The target was NADH dehydrogenase subunit E from Phyllobacteriaceae, possibly a single domain of that protein. Its site was a mostly helical surface near the C-terminus, with adjoining loops, and the binder was a 118-residue nanobody, numbered sequentially along its chain. All structures and outcomes below were computed by structure prediction, and no binding was measured.

Target sequence: MVEAPVGLQPEDFRQPASIERPETPDDLKAISRIGPKLEQVLNDLGIWTYGQIAGWTAEEVAWADDYLGFKGRIGRDDWIGQAAMLAGGN

Starting nanobody: QVQLQESGGGLVQAGGSLRLSCAASGYLDDDAILGWYRQAPGKEREFVAAISSDGSTLYADSVKGRFTISRDNAKNTVYLQMNSLKPEDTAVYYCAALNRSYPLVFYWGQGTQVTVSS

Predicted structure:
């Protein structure tokens, strides 16, 4: 068993809610360091909009970070903040 | 509580340039994001540009290559250099700040008018 980081338990992870492709998906590549391949992976998970990412909880960030093989990149690249700005702030 | 004051708007001919400034007073989180939005008459407010505390930038497609956002963290001031202005850039430009503390809170300036004549 690979040792988990201190303080992380299965309940600290939650897969973000999936939606069907909207009529006008957002261009997730507008978020820094998201390229076409990563956008496709997110779309396959049902993530299509800035609003979805802006609303991710810490548990959802942790799940996505782990799923994508990242080690804290979502936080370091501040996907939540960028998505919030792109979604228009309200 | 944060207050934002824009300046630098005005009337300019197409192809011209303007530089907007926005001074923030009050407390901003160390990781606050500063940005600019604009609203043309009869349209919804739209995102223009943002800059993170580490200097990373984000631009709307419609302004990429023409507008440059920058910040002076010591002065809590954000700038928008607008070059190659077009009539469709005519709008009220709003400064915004996003504090990253839970919950995410946006603060807005009063806006400064930019008018680009043909």
């Amino acid at each position: 068993m690979v040792e988990a980081p201190v303080g992380l338990q299965p309940e600290d992870f939650r897969q973000p809610a999936s939606i069907e492709r909207p009529e006008t998906p957002d261009d997730l590549k507008a978020i820094s360091r998201i390229g076409p391949k990563l956008e496709q992976v997110l779309n396959d998970l049902g993530i299509w909009t800035y609003g979805q990412i802006a609303g991710w909880t810490a548990e959802e960030v942790a799940w996505a970070d782990d799923y994508l093989g990242f080690k804290g990149r979502i936080g370091r690249d501040d996907w939540i903040g960028q998505a919030a700005m792109l979604a228009g702030g309200n | 509580q944060v207050q934002l004051q824009e300046s630098g708007g005005g009337l300019v001919q197409a192809g011209g340039s303007l530089r907007l400034s926005c001074a923030a007073s009050g407390y901003l989180d160390d990781d606050a994001i500063l940005g600019w939005y604009r609203q043309a008459p009869g349209k919804e407010r739209e995102f223009v540009a943002a800059i993170s505390s580490d200097g990373s930038t984000l631009y709307a497609d419609s302004v990429k290559g023409r507008f440059t956002i920058s910040r002076d963290n010591a002065k809590n001031t954000v700038y928008l250099q607008m070059n190659s202005l077009k009539p469709e850039d005519t709008a009220v430009y709003y400064c915004a700040a996003l504090n990253r503390s839970y919950p995410l809170v946006f603060y807005w300036g009063q806006g400064t008018q930019v008018t680009v004549s043909s």

The site comprised helical Ala30, Ala54, Ile80, Gly81, Gln82, Ala84, Met85 and Leu86, with loop residues Asp78, Gly88 and Gly89. In the starting model, target Met85 was surrounded by binder Ile33, Tyr37, Phe47, Ala50, Leu98 and Phe106. Each candidate was made from, and compared with, the best design so far, termed the baseline.

Candidate 1 combined p.Leu58Arg in CDR2 with p.Leu104Arg in CDR3 and ranked far worse than the starting design. Binder Leu58 had rested against target Gln82 and Leu86, while Leu104 only grazed Ala54, Ile80 and Ala84. Both changes put a charge beside largely nonpolar surface, but no reliable pose emerged and their effects could not be separated.

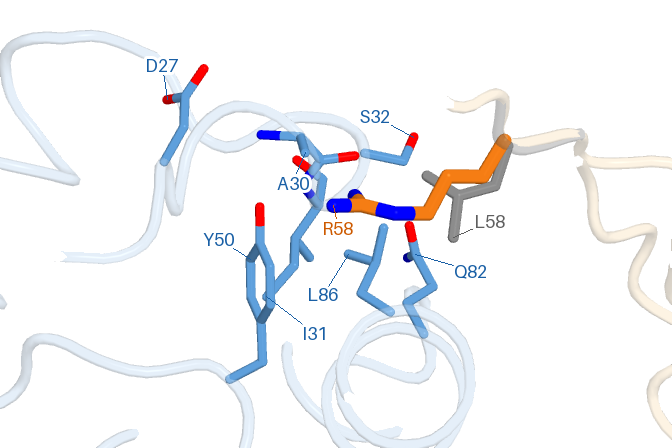
Close-up of p.Leu58Arg overlaid on the baseline pose, with the old side chain gray, the new one orange and target residues, including Gln82 and Leu86, blue. In every panel, a dashed line is a polar contact in that particular model; the text counts only contacts that most of the models share.

Candidate 2, p.Arg100Tyr in CDR3, came out far behind in the prediction. Binder Arg100 had formed a salt bridge with target Asp78, which a neutral tyrosine cannot reproduce. The variant could not be placed with confidence.

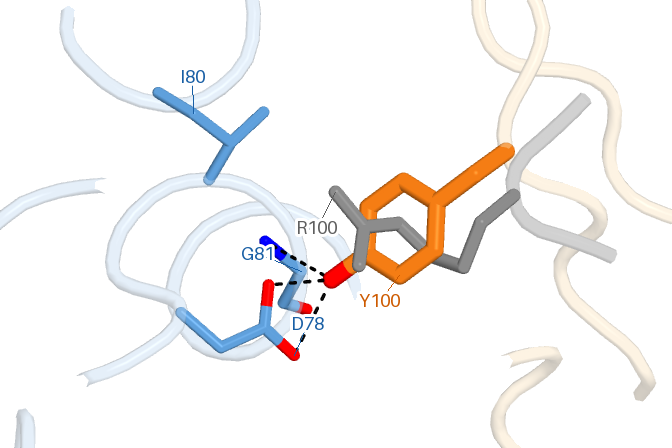
The p.Arg100Tyr change beside target Asp78, Ile80 and Gly81.

In candidate 3, p.Leu104Tyr was predicted to be severely damaging. The leucine had made only marginal contact with target Ala54, Ile80 and Ala84. A larger, rigid ring may have been hard to accommodate there, although the pose was too uncertain to show this.

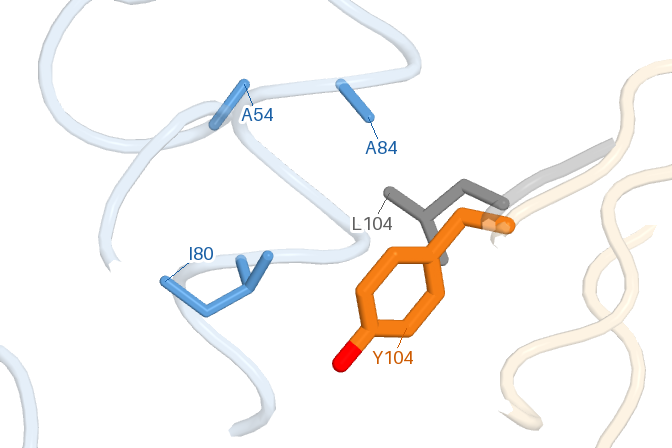
The p.Leu104Tyr change with target Ala54, Ile80 and Ala84.

Candidate 4 paired the CDR2 changes p.Ala50Met and p.Leu58Arg, and predicted affinity decreased sharply. Binder Ala50 had lain against target Met85, and Leu58 against Gln82 and Leu86. Both replacements were longer, but without a dependable model neither could be singled out.

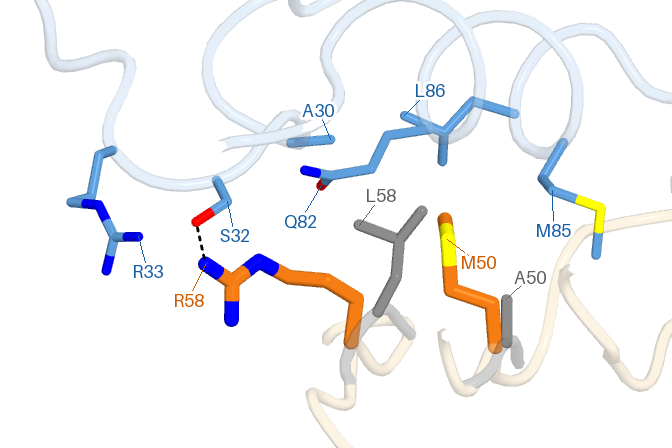
The p.Ala50Met and p.Leu58Arg changes near target Gln82, Met85 and Leu86.

With p.Arg100Asn, candidate 5 ranked worse. Asparagine can donate hydrogen bonds but lacks the reach and charge with which arginine had engaged target Asp78. Its placement was uncertain, and the result suggested that polarity alone was insufficient.

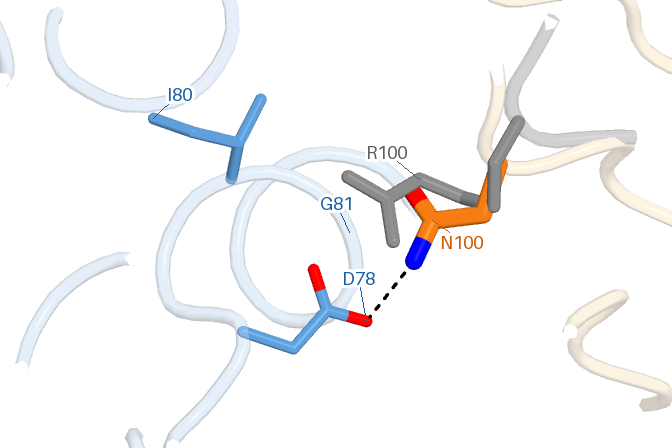
The p.Arg100Asn change beside target Asp78, Ile80 and Gly81.

Candidate 6, p.Arg100Pro, was predicted to destabilize the complex greatly and gave no trustworthy pose. Proline restricts the backbone and offers target Asp78 no partner. Loss of the positive charge was common to all three replacements, making it the likeliest shared cause.

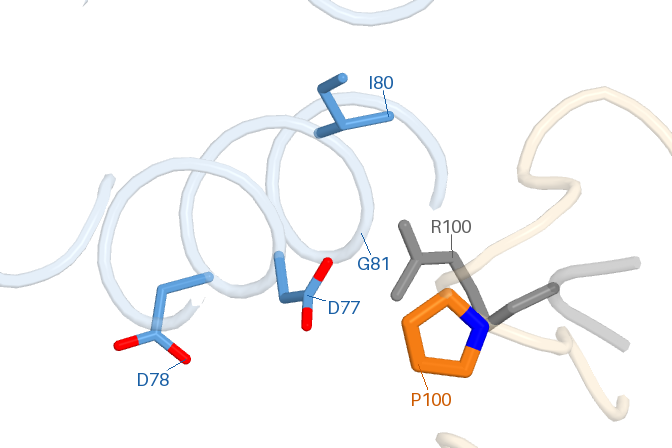
The p.Arg100Pro change near target Asp77, Asp78, Ile80 and Gly81.

Candidate 7 carried p.Asp29Glu in CDR1 and p.Asn99Gln in CDR3, and it ranked better. Each change added one methylene while preserving the functional group. Neither position touched the target consistently before or after, so the contacts did not explain the gain, and neither change could be credited alone. Both were carried forward as the new baseline.

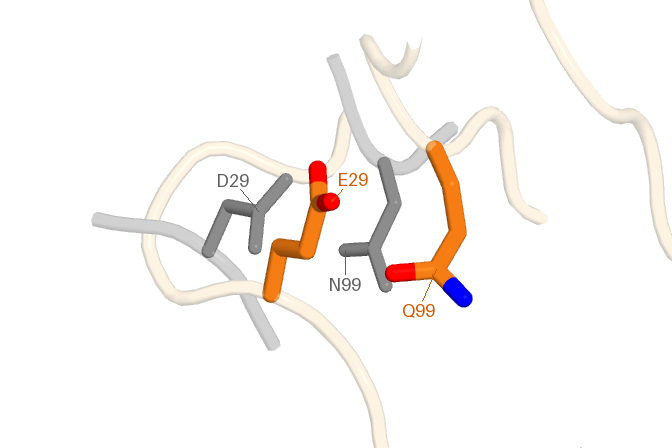
The p.Asp29Glu and p.Asn99Gln changes, with no target residue near enough to be drawn.

Candidate 8 introduced p.Leu104Arg alone and came out behind that baseline in the prediction. Where leucine had brushed target Ala54, Ile80 and Ala84, arginine lay against Ile80 and formed a salt bridge with Asp78. Binder Arg100 also gained a hydrogen bond to the backbone of target Gly75. These additions evidently did not compensate, perhaps because moving a charged group out of water toward a nonpolar patch is costly.

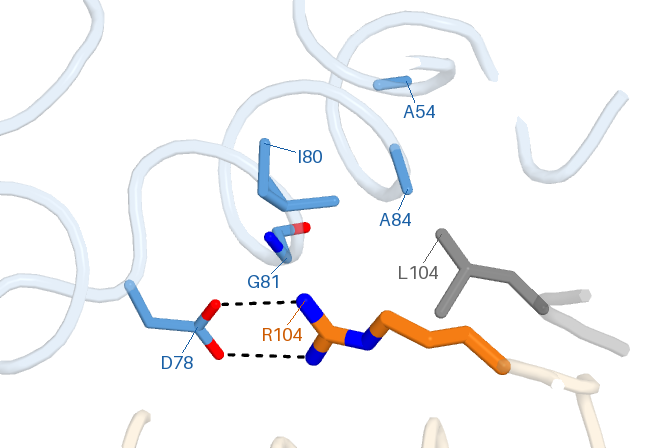
The p.Leu104Arg change among target Ala54, Asp78, Ile80 and Ala84.

For candidate 9, p.Leu58Arg alone, predicted affinity decreased steeply. The leucine's contacts with target Gln82 and Leu86 gave way to an unresolved pose. This change was therefore sufficient for a large predicted loss, possibly because a compact hydrophobic group suited that surface better than a long, charged one.

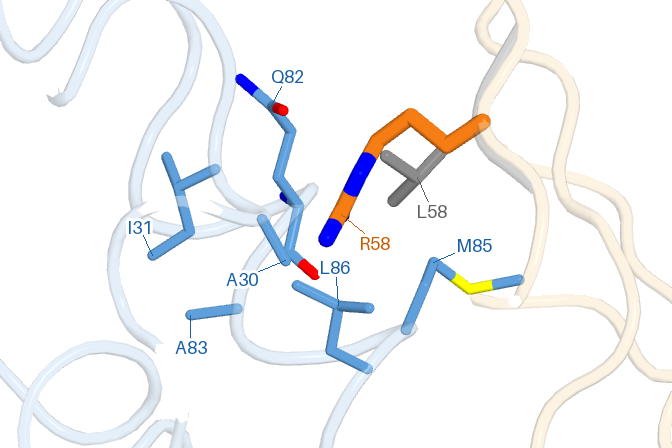
The p.Leu58Arg change overlaid on the baseline pose near target Gln82, Met85 and Leu86.

Candidate 10, with p.Ala50Lys and p.Arg100Ser, ranked far worse. It introduced a long cation where alanine had met target Met85 and removed the arginine that paired with Asp78. Either could have been responsible, and no credible arrangement of the complex was obtained.

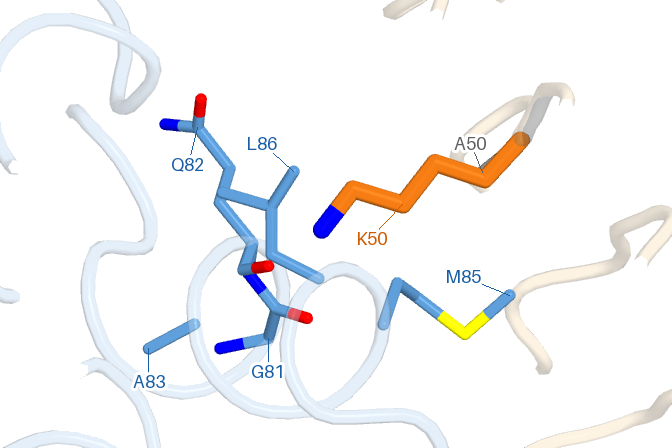
The p.Ala50Lys change overlaid on the baseline pose near target Gln82, Met85 and Leu86.

In candidate 11, the CDR1 change p.Ile33Tyr was predicted to be advantageous. Binder Ile33 had contacted target Gly81 and Met85. Tyrosine kept those contacts and extended to Asp78, both lying against it and hydrogen bonding to it. Glycine's lack of a side chain probably left room for the ring, allowing its hydroxyl to reach the acidic residue. Tyr33 joined Glu29 and Gln99 in the baseline.

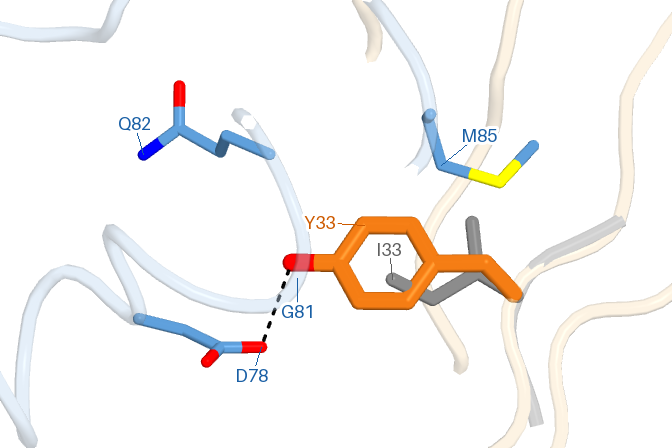
The p.Ile33Tyr change with target Asp78, Gly81, Gln82 and Met85.

Candidate 12 applied p.Leu58Arg to this baseline and came out far behind in the prediction. Leu58 now contacted only target Gln82, yet its replacement again left the pose undetermined. A short list of contacts did not mean that the position was free to vary.

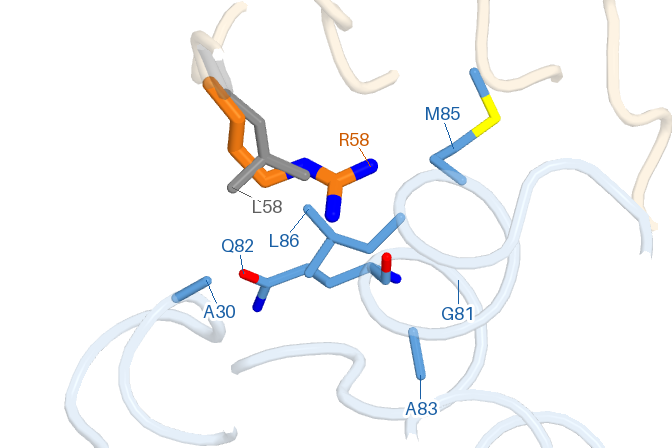
The p.Leu58Arg change overlaid on the baseline pose near target Ala30, Gln82 and Leu86.

Candidate 13, p.Leu104Arg, ranked worse. Arginine exchanged the leucine's glancing contacts for contact with target Ile80, this time without a salt bridge. Binder Leu98 lost contact with target Gly81, and binder Asp61 came close to the like-charged target Asp27. With or without an ion pair, arginine appeared poorly suited to this mostly nonpolar edge.

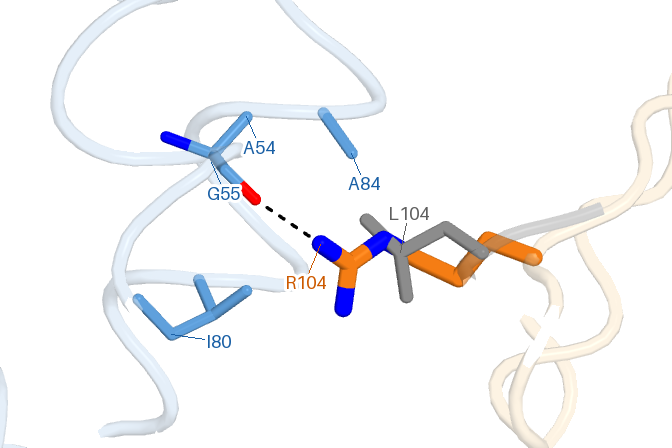
The p.Leu104Arg change near target Ala54, Ile80 and Ala84.

Candidate 14 isolated p.Ala50Met, which was predicted to destabilize the complex substantially. Methionine touched target Met85 as alanine had, but binder Phe47 lost its contact with Met85 and Leu58 lost its contact with Gln82. The larger side chain seemed to displace its neighbors' interactions in a space that alanine already filled adequately.

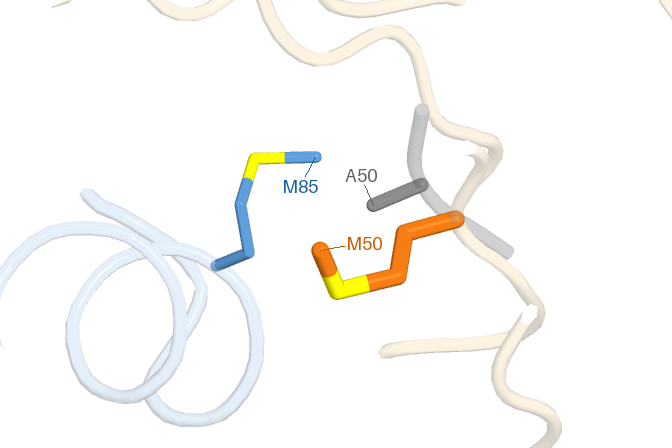
The p.Ala50Met change beside target Met85.

With the CDR3 change p.Leu98Ile, candidate 15 showed a large decrease in predicted affinity. Leucine had touched target Gly81 and Met85, whereas isoleucine retained only Met85, and the pose shifted. Binder Glu44 and Arg45 reached target Asn90, and Leu104 settled against Ala54. However, the Arg100 salt bridge and Tyr33 packing with target Asp78 were lost, as was the contact of Phe47 with target Leu86. Since the two residues are isomers, branching closer to the backbone probably disturbed the fit.

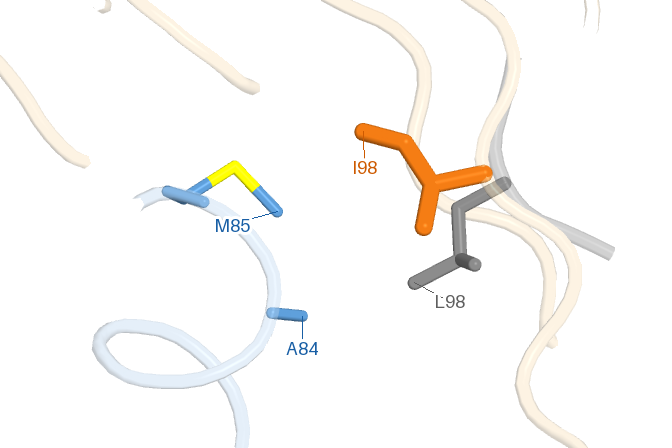
The p.Leu98Ile change near target Ala84 and Met85, with the old binder overlaid on the new pose.

Candidate 16, p.Leu98Arg, also ranked far worse, and its binding mode remained uncertain. It put a long, charged side chain where leucine had met target Gly81 and Met85. Together with the isoleucine result, this suggested that the position depended on leucine's particular shape as well as its hydrophobicity.

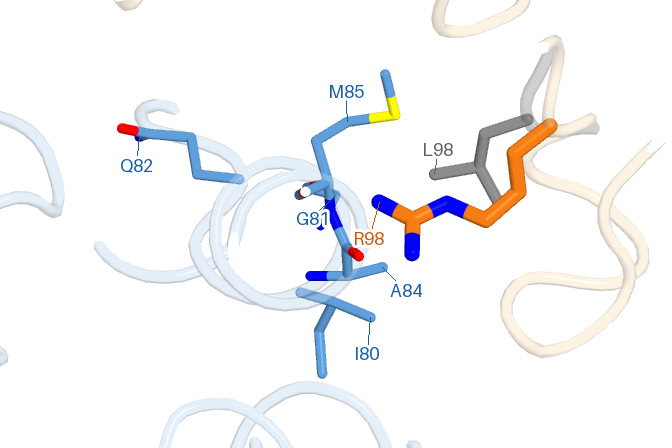
The p.Leu98Arg change overlaid on the baseline pose near target Gly81, Ala84 and Met85.

The CDR3 change p.Phe106Leu in candidate 17 was predicted to be damaging. Phenylalanine had spanned target Ala84, Met85, Gly88 and Gly89, while leucine reached only Gly88. A broad, flat ring apparently covered the helix end and its glycine-rich loop better than a smaller aliphatic group.

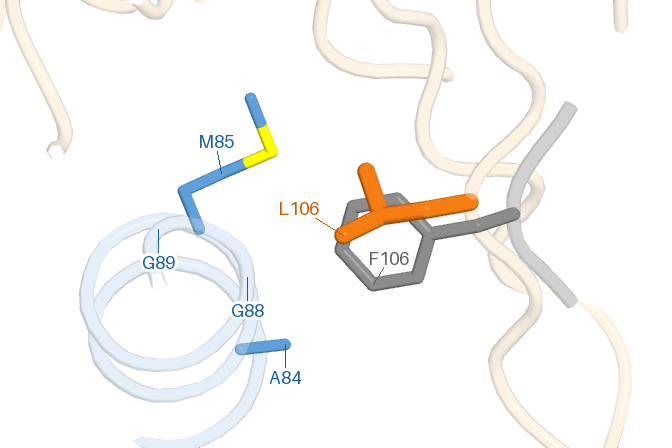
The p.Phe106Leu change with target Ala84, Met85, Gly88 and Gly89.

Candidate 18 combined p.Ala50Met and p.Leu58Arg on the Tyr33 baseline and ranked worse. Met50 kept the contact with target Met85, but binder Phe47 again lost its own. Arg58 traded the leucine's contact with target Gln82 for a hydrogen bond to the backbone of Ala30. The deficit was smaller than with either change alone, which the contacts did not fully explain.

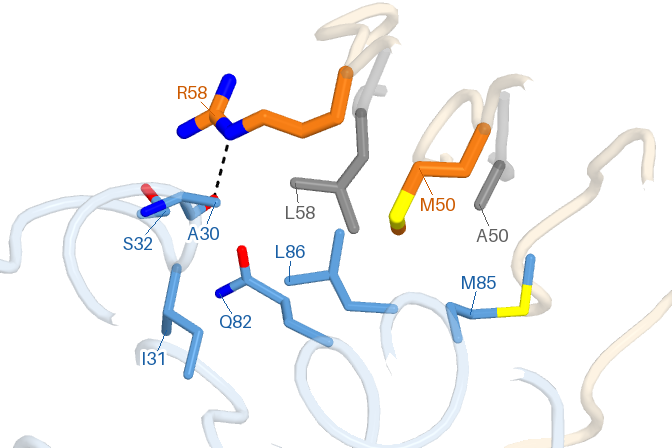
The p.Ala50Met and p.Leu58Arg changes near target Ala30, Gln82 and Met85.

The best design overall was candidate 11, carrying p.Asp29Glu, p.Ile33Tyr and p.Asn99Gln. It ranked far better than the starting nanobody, and its interface was predicted with moderate confidence.

Final sequence: QVQLQESGGGLVQAGGSLRLSCAASGYLEDDAYLGWYRQAPGKEREFVAAISSDGSTLYADSVKGRFTISRDNAKNTVYLQMNSLKPEDTAVYYCAALQRSYPLVFYWGQGTQVTVSS

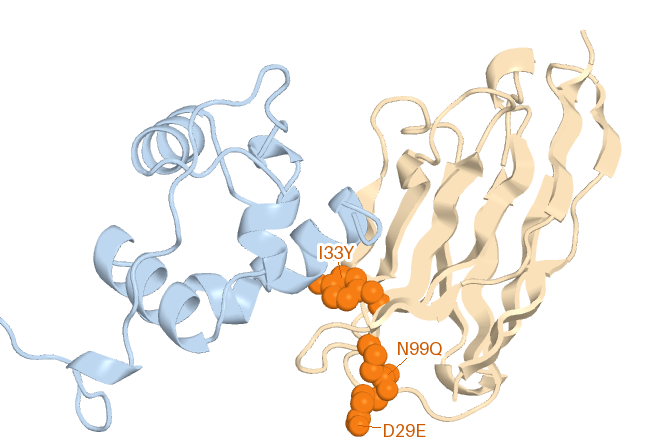
The whole final complex, with the target pale blue, the binder pale orange and side chains that differ from the start as orange spheres.

The predictions favored a close-fitting hydrophobic enclosure for target Met85, with a small alanine at binder position 50, leucine at 98 and a broad aromatic ring at 106. Framework Phe47 and Tyr37 contributed to it, and Tyr37 and Arg45 hydrogen bonded to the target backbone at Met85 and Gly88, although these three were never varied. Target Asp78 was best served by arginine at 100 together with tyrosine at 33, whose ring also covered Gly81 and Met85. Leucine was preferred at the flanking positions 58 and 104, and Glu29 and Gln99 were favored as a pair for reasons that remained unclear. The predictions argued against removing the charge at 100, adding bulk at 50, altering the branching at 98, shrinking the side chain at 106, placing tyrosine at 104, or introducing arginine at 58, 98 or 104.